Student: The target is a STAS domain-containing protein from Marinobacter, with this sequence: MDGYGQGTGSGQEGGSVVTGQAQAQAVNAAGDSLPTFQLAPELLDRDVLALRKLGEGFLAEQGGSACRMDLAGIDRASSVLVSLMLCWKRQAEKQGAALEFTGVSDRLVDLARMGSVADYLGLVG

The starting design is an 88-residue minibinder: SEPEKEERKQKLEFIISLLEAPIELVDAGFPSVNYFGIVLNTMESFGLSRLYRILKKKVDELVKTPYTKEDIRKVLKDVLEIVKKEKN

Predicted starting complex, target first:
């Protein structure tokens, strides 16, 4: 029963299995293999609360490890999206994890700047 | 209905997180009055019209005169308490 719980999605394969997966992510300097949460554009439109919880779950699986959230494919800006990013960044910092956002559109960067949160989100540097 | 009450509760929890973040993150250069625009737009998107009007009124009053970061923090804390009470 428990032996086959090794496939549990709570990150045991990503977090508890330290062999192959950790090695792939550790050679990130050229290959860029950090754990990455891909934001689903359709879920942002349909059920932002579910998207929020998926990101929270992803971060919980990382613990204090560096990780990434990729916004590639989201080509619009909204204050709700900036708000999601803020909530996730705050959670990552409470966990001691370095969270990086990638694939962020210029429009979303501009909105974050207008709200004076771009620096905090790491979007200006 | 019960699903609508749960959704509203989750939206209020989301807003609470947004109001707490700048209070807790002093070293990140928070708070800034411009941040309220993000919170207001999120409240509007969630249909939280009463909370929107409360925050909008407080921000409009805040910017009528010179204000400090502590004045911003007070608005955050005051609205946070209102949202927490509304969540029940």
């Amino acid at each position: 029963m428990d032996g086959y719980g090794q496939g549990t999605g709570s990150g045991q394969e990503g977090g508890s299995v330290v062999t192959g997966q950790a090695q792939a992510q550790a050679v990130n300097a050229a290959g860029d293999s950090l754990p990455t949460f891909q934001l689903a554009p359709e879920l942002l439109d349909r059920d932002v609360l579910a998207l929020r919880k998926l990101g929270e779950g992803f971060l919980a699986e990382q613990g204090g490890s560096a990780c990434r959230m990729d916004l590639a494919g989201i080509d619009r800006a909204s204050s709700v999206l900036v708000s999601l990013m803020l909530c996730w960044k705050r959670q990552a910092e409470k966990q001691g994890a370095a969270l990086e956002f990638t694939g962020v559109s210029d429009r979303l960067v501009d909105l974050a700047r207008m709200g004076s949160v771009a620096d905090y989100l790491g979007l200006v540097g | 209905s019960e699903p609508e009450k749960e959704e509203r509760k989750q939206k209020l929890e989301f807003i609470i997180s947004l109001l707490e973040a700048p209070i807790e993150l002093v070293d990140a250069g928070f708070p800034s009055v411009n941040y309220f625009g993000i919170v207001l737009n999120t409240m509007e998107s969630f249909g939280l019209s009463r909370l929107y009007r409360i925050l909008k009124k407080k921000v409009d009053e805040l910017v009528k005169t010179p204000y400090t970061k502590e004045d911003i923090r007070k608005v955050l804390k005051d609205v946070l308490e209102i949202v927490k009470k509304e969540k029940n």

Where do they meet?

Tutor: At a mostly helical site on the target. Binder helix 1 runs past target L49, R52, L86, C87 and R90, while helix 2 and the loop before it meet S79, S83 and the stretch from M114 to Y120. All structures and outcomes here are model predictions, untested by experiment.

Student: The first round is E7I, where the binder's glutamate grazes target L49. True or false: the variant is predicted to bind less tightly than the starting design.

Tutor: False; predicted binding is roughly equal. Isoleucine also only grazes L49, probably too lightly for its greasiness to matter. The starting design remains the current lead, and each round builds on the lead alone.

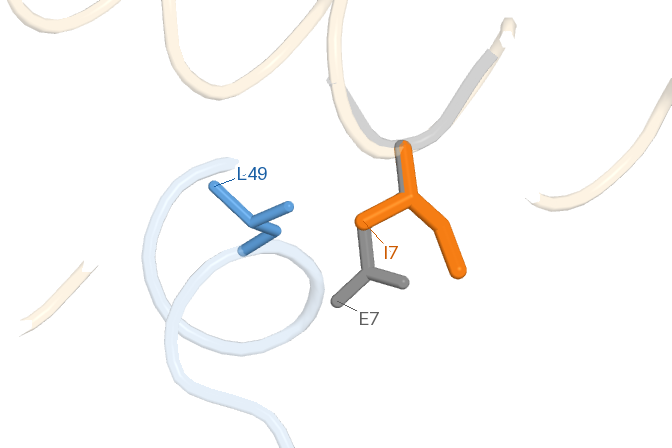
E7I beside target L49, with the old binder laid onto the new pose, the old side chain gray, the new one orange and target residues blue. Only one of the repeated predictions is pictured each time, with dashes for its possible hydrogen bonds; only those that persist from model to model count as bonds in the text.

Student: Binder E13 just brushes target R52. Which direction does predicted binding move with E13D?

Tutor: Nowhere; it stays flat. The shorter acid keeps the charge and the same marginal contact.

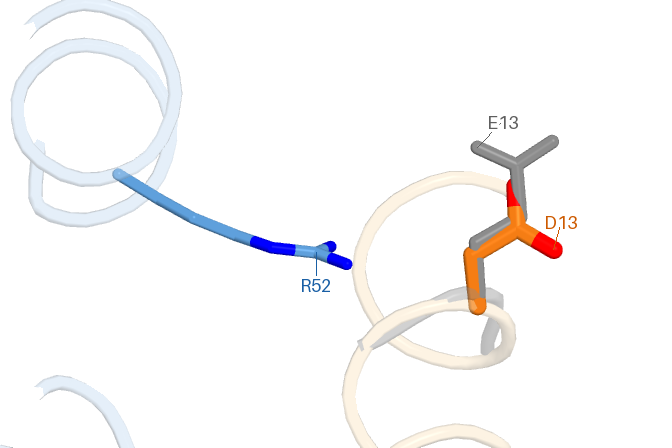
E13D near target R52.

Student: On helix 2, S45 lightly touches target V80. Assess whether S45V damages predicted binding.

Tutor: It does, badly. Valine packs on V80 and binder N34 gains a hydrogen bond to target M114's backbone, but N34 loses target G115 and binder I38 loses target L111. The branched side chain may nudge helix 2 out of place.

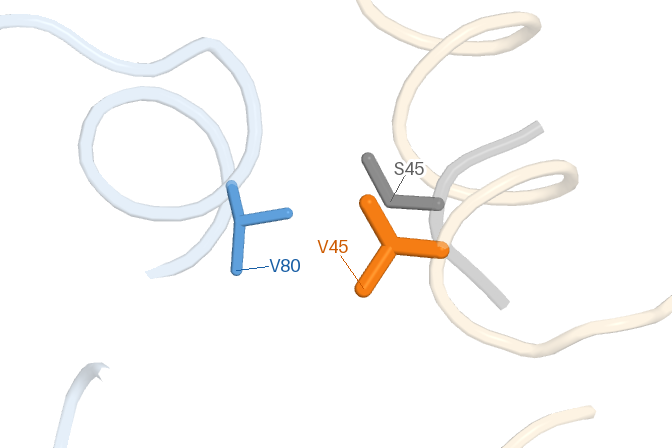
S45V beside target V80.

Student: F14 rests against target R52, S83, L84 and C87. State how F14K alters the modelled interaction.

Tutor: It is greatly diminished, and the variant has no reliable pose. Lysine probably cannot replace the ring's broad packing, and would bring a positive charge near R52.

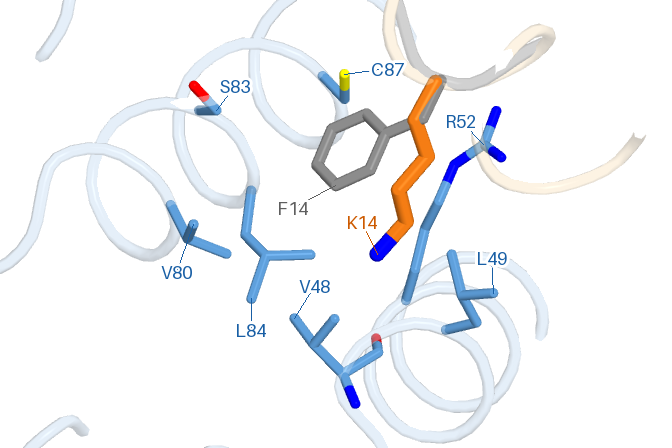
F14K laid onto the earlier design's pose, among target V48, L49, R52, V80, S83, L84 and C87.

Student: Loop residue F30 lies on target V117 and Y120, and F46 on target V48. Is the F30D, F46Y variant a stronger binder in the model?

Tutor: No, it's predicted to be far weaker, and its placement is uncertain. Both mutations put polar groups against hydrophobic surface, so either could be responsible.

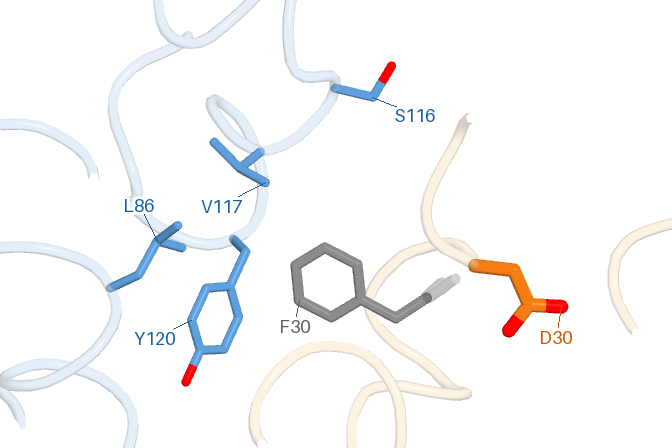
F30D with target L86, S116, V117 and Y120.

Student: S17 skims target R52, C87 and R90, while E24 forms a salt bridge with R90. True or false: S17D with E24D is predicted to bind less tightly than the current lead.

Tutor: False; it's predicted to bind more tightly and becomes the current lead. D17 makes a salt bridge with R52, and D24 keeps the one with R90. The added charge pair is a plausible cause, though the mutations arrive together.

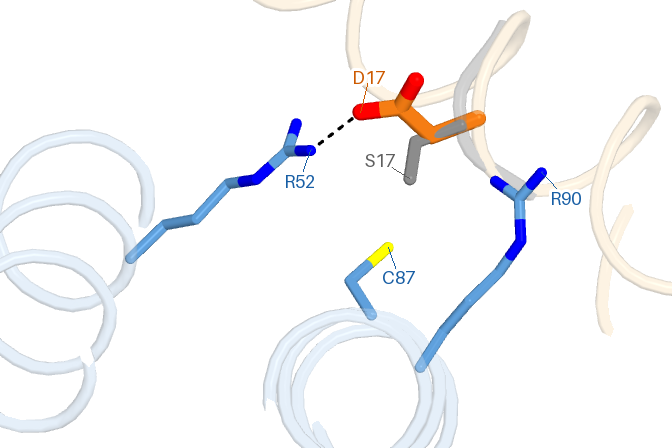
S17D with target R52, C87 and R90.

Student: N34 sits against target G115. Which direction does predicted binding move with N34Q?

Tutor: It stays level. The longer amide only skims target M114, G115 and S116, so that snug contact seems dispensable.

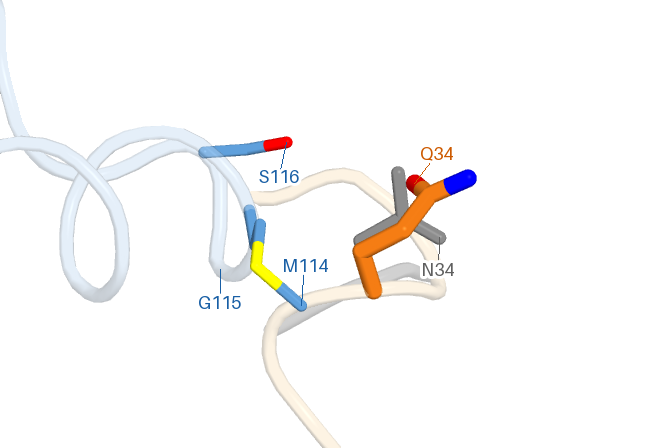
N34Q beside target M114, G115 and S116.

Student: L18 packs against target S83 and L86. Assess whether L18Y damages predicted binding.

Tutor: It does, severely. Tyrosine keeps S83 but loses L86, while binder F30 and I38 lose target V117 and L111, respectively. The ring is probably too bulky here and disturbs the surrounding fit.

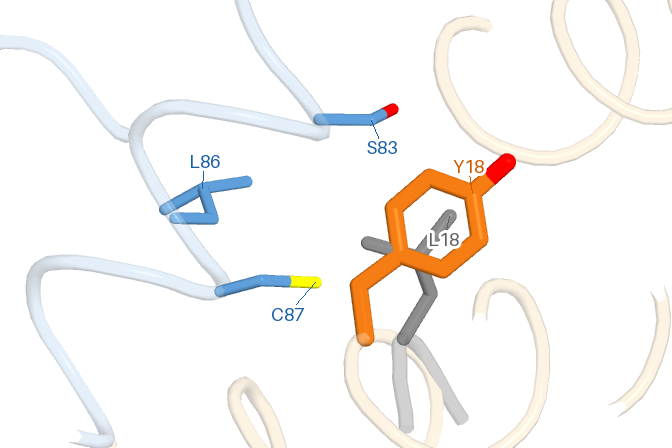
L18Y with target S83, L86 and C87.

Student: K11 leans on target L49. State how K11Y alters the modelled interaction.

Tutor: It leaves its strength about the same. Tyrosine also leans on L49, and binder Q10 gains a hydrogen bond to target K53, to no evident benefit.

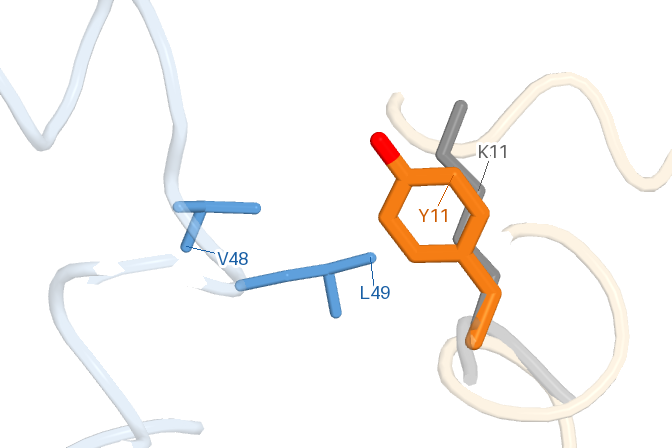
K11Y near target V48 and L49.

Student: D17 pairs with target R52, and I38 contacts target S79, V82, L111 and G115. Is the D17Q, I38F variant predicted to be a stronger binder?

Tutor: No, it's predicted to be weaker. Q17 offers R52 a hydrogen bond in place of the salt bridge, while F38 keeps isoleucine's partners and adds target V117. Lost charge pairing or crowding by the ring could each explain it.

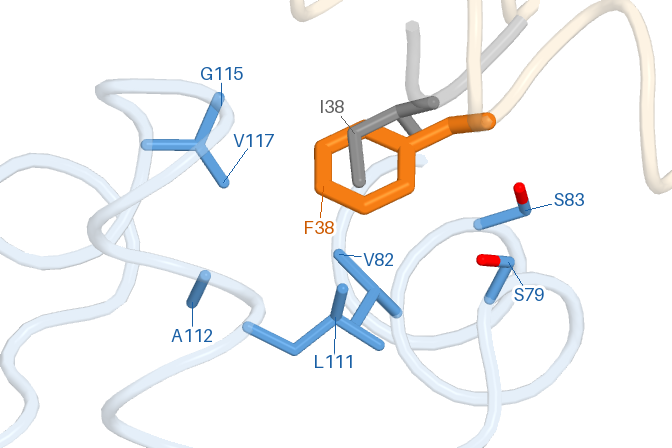
I38F among target S79, V82, S83, L111, A112, G115 and V117.

Student: P22, in helix 1, has no consistent contact with the target. True or false: P22L is predicted to bind less tightly than the current lead.

Tutor: False; predicted binding tightens, and this becomes the current lead. Leucine only grazes target L86 and V117, but its surroundings shift. Binder N34 gains a hydrogen bond to target M114's backbone, and Y35 trades target L86 for S116. Binder F30 and I38 lose target V117 and S79, respectively, and D17 nears the like-charged target E56. Those mixed changes hardly explain the gain; replacing proline, which lacks a backbone amide hydrogen, may steady the helix.

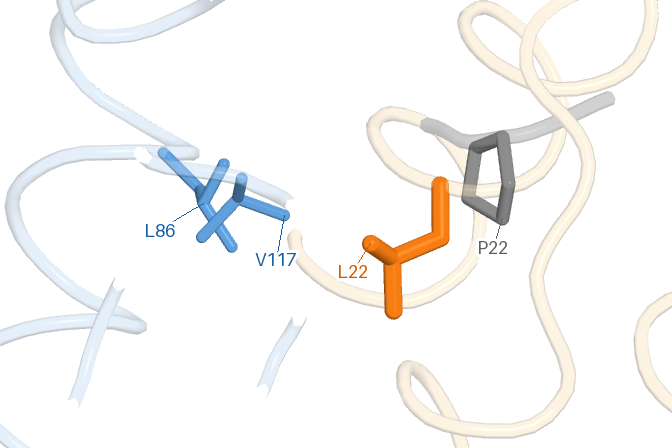
P22L near target L86 and V117.

Student: L25 lies against target Y120. Which direction does predicted binding move with L25Q?

Tutor: Neither up nor down. Glutamine lies against Y120 too, suggesting this contact doesn't require a hydrophobic side chain.

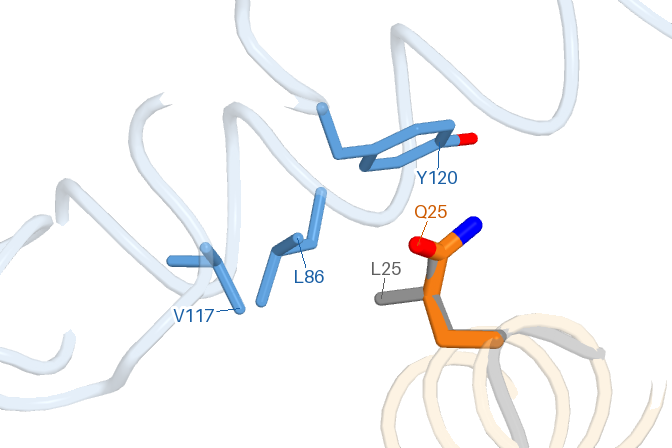
L25Q with target L86, V117 and Y120.

Student: Y35 covers target S116 and V117. Assess whether Y35F damages predicted binding.

Tutor: It doesn't; predicted binding is stable. Phenylalanine covers the same residues, so the hydroxyl seems unnecessary. Binder N34 loses its bond to target M114 without apparent cost.

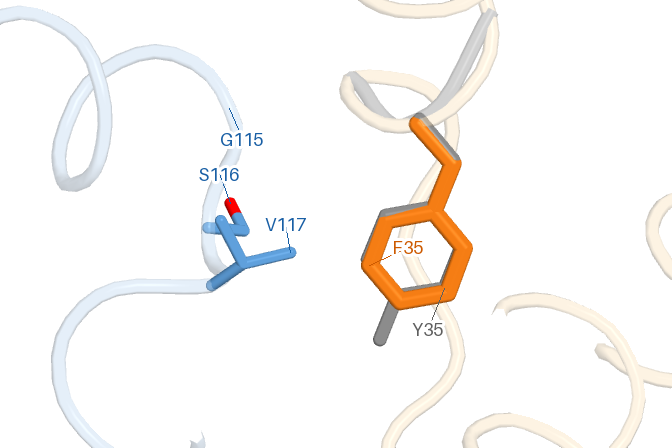
Y35F beside target G115, S116 and V117.

Student: E7 grazes target L49, and K11 packs against it. State how E7L with K11Q alters the modelled interaction.

Tutor: Its strength is essentially unaltered. Both new residues only brush L49, which binder F14 now contacts and Q10 leaves. Binder F46 also loses target V80. This end of the interface seems forgiving.

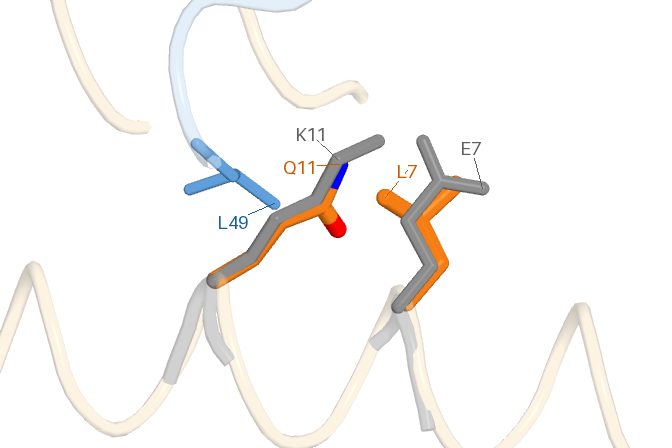
E7L and K11Q beside target L49.

Student: K11 meets target L49, and E20 forms a salt bridge with target R90. Is the K11Y, E20Y variant predicted to be a stronger binder?

Tutor: No, it's expected to bind about as well. Y11 rests on L49 and Y20 on R90, while binder A21 gains target L86 and Q10 bonds to target K53. Packing may offset the lost salt bridge, or binder D24 may satisfy R90 well enough.

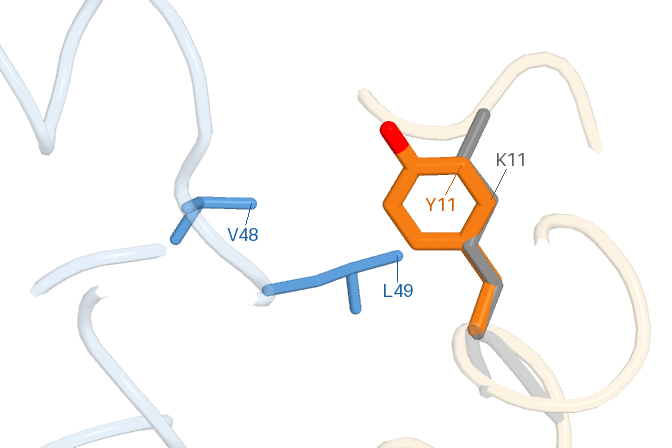
K11Y with target V48 and L49.

Student: D24 pairs with target R90, and L25 touches target Y120. True or false: D24E with L25I is predicted to bind less tightly than the current lead.

Tutor: False; predicted binding is roughly equal. E24 bridges to both R90 and target K94, and I25 stays on Y120. Restoring glutamate costs nothing apparent, hinting that S17D drove the earlier gain, though L25I prevents a clean comparison.

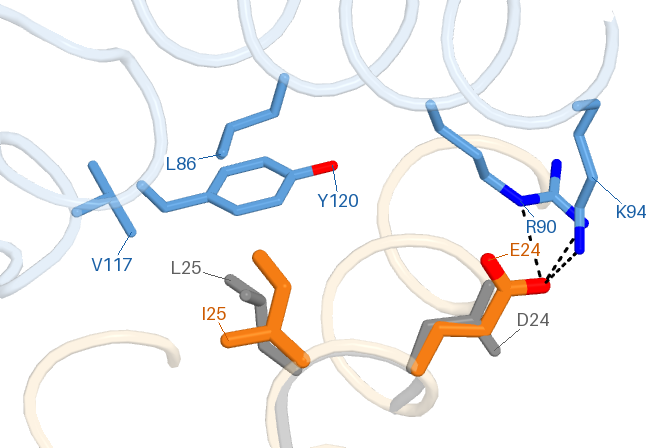
D24E and L25I with target L86, R90, K94, V117 and Y120.

Student: E7 still only skims target L49. Which direction does predicted binding move with E7Q?

Tutor: Nowhere much. Glutamine sits more closely against L49, but like isoleucine and leucine, it brings no clear advantage.

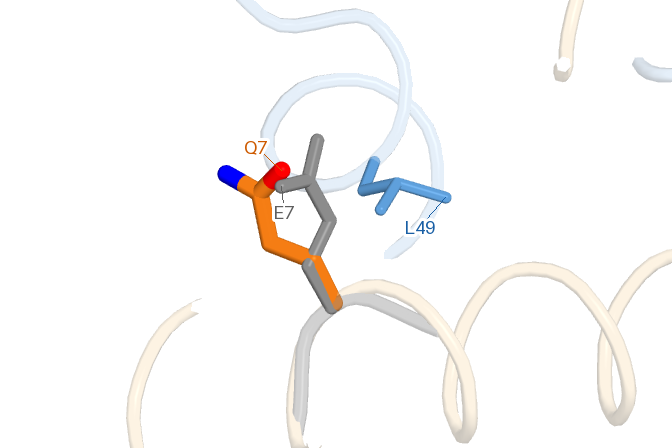
E7Q beside target L49.

Student: Which design is best overall?

Tutor: The one carrying S17D, P22L and E24D. It has a confidently modelled interface and is predicted to bind far better than the start: SEPEKEERKQKLEFIIDLLEALIDLVDAGFPSVNYFGIVLNTMESFGLSRLYRILKKKVDELVKTPYTKEDIRKVLKDVLEIVKKEKN

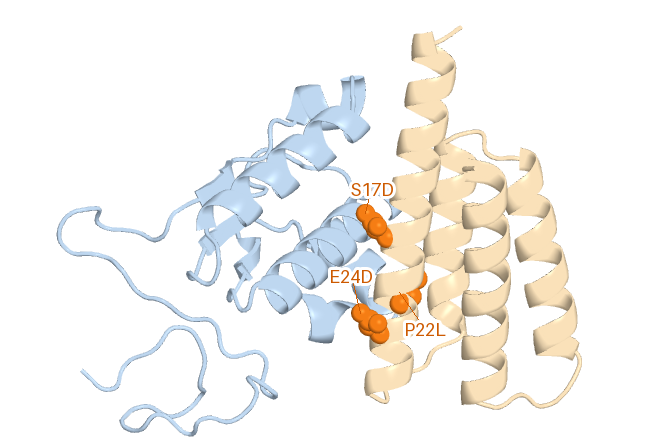
The whole final complex, with the target pale blue, the binder pale orange and side chains that differ from the start as orange spheres.

Student: So what does this target want from a binder?

Tutor: The predictions favor a hydrophobic center with acids alongside. That means phenylalanine at binder position 14 against target L84 and C87, leucine at 18 against target L86, and an aromatic ring at 35 over target V117. They favor aspartate at 17 facing target R52, either acid at 24 facing target R90, and leucine over proline at 22. Binder S32, N41 and T42 supply hydrogen bonds to target S116, S79 and S83, though none is varied here. Positions 7, 11, 13, 20, 25 and 34 tolerate the substitutions tried.

The predictions disfavor lysine at 14, tyrosine at 18 and valine in place of the small serine at 45. They also disfavor F30D with F46Y and D17Q with I38F, although neither pair reveals which mutation is to blame.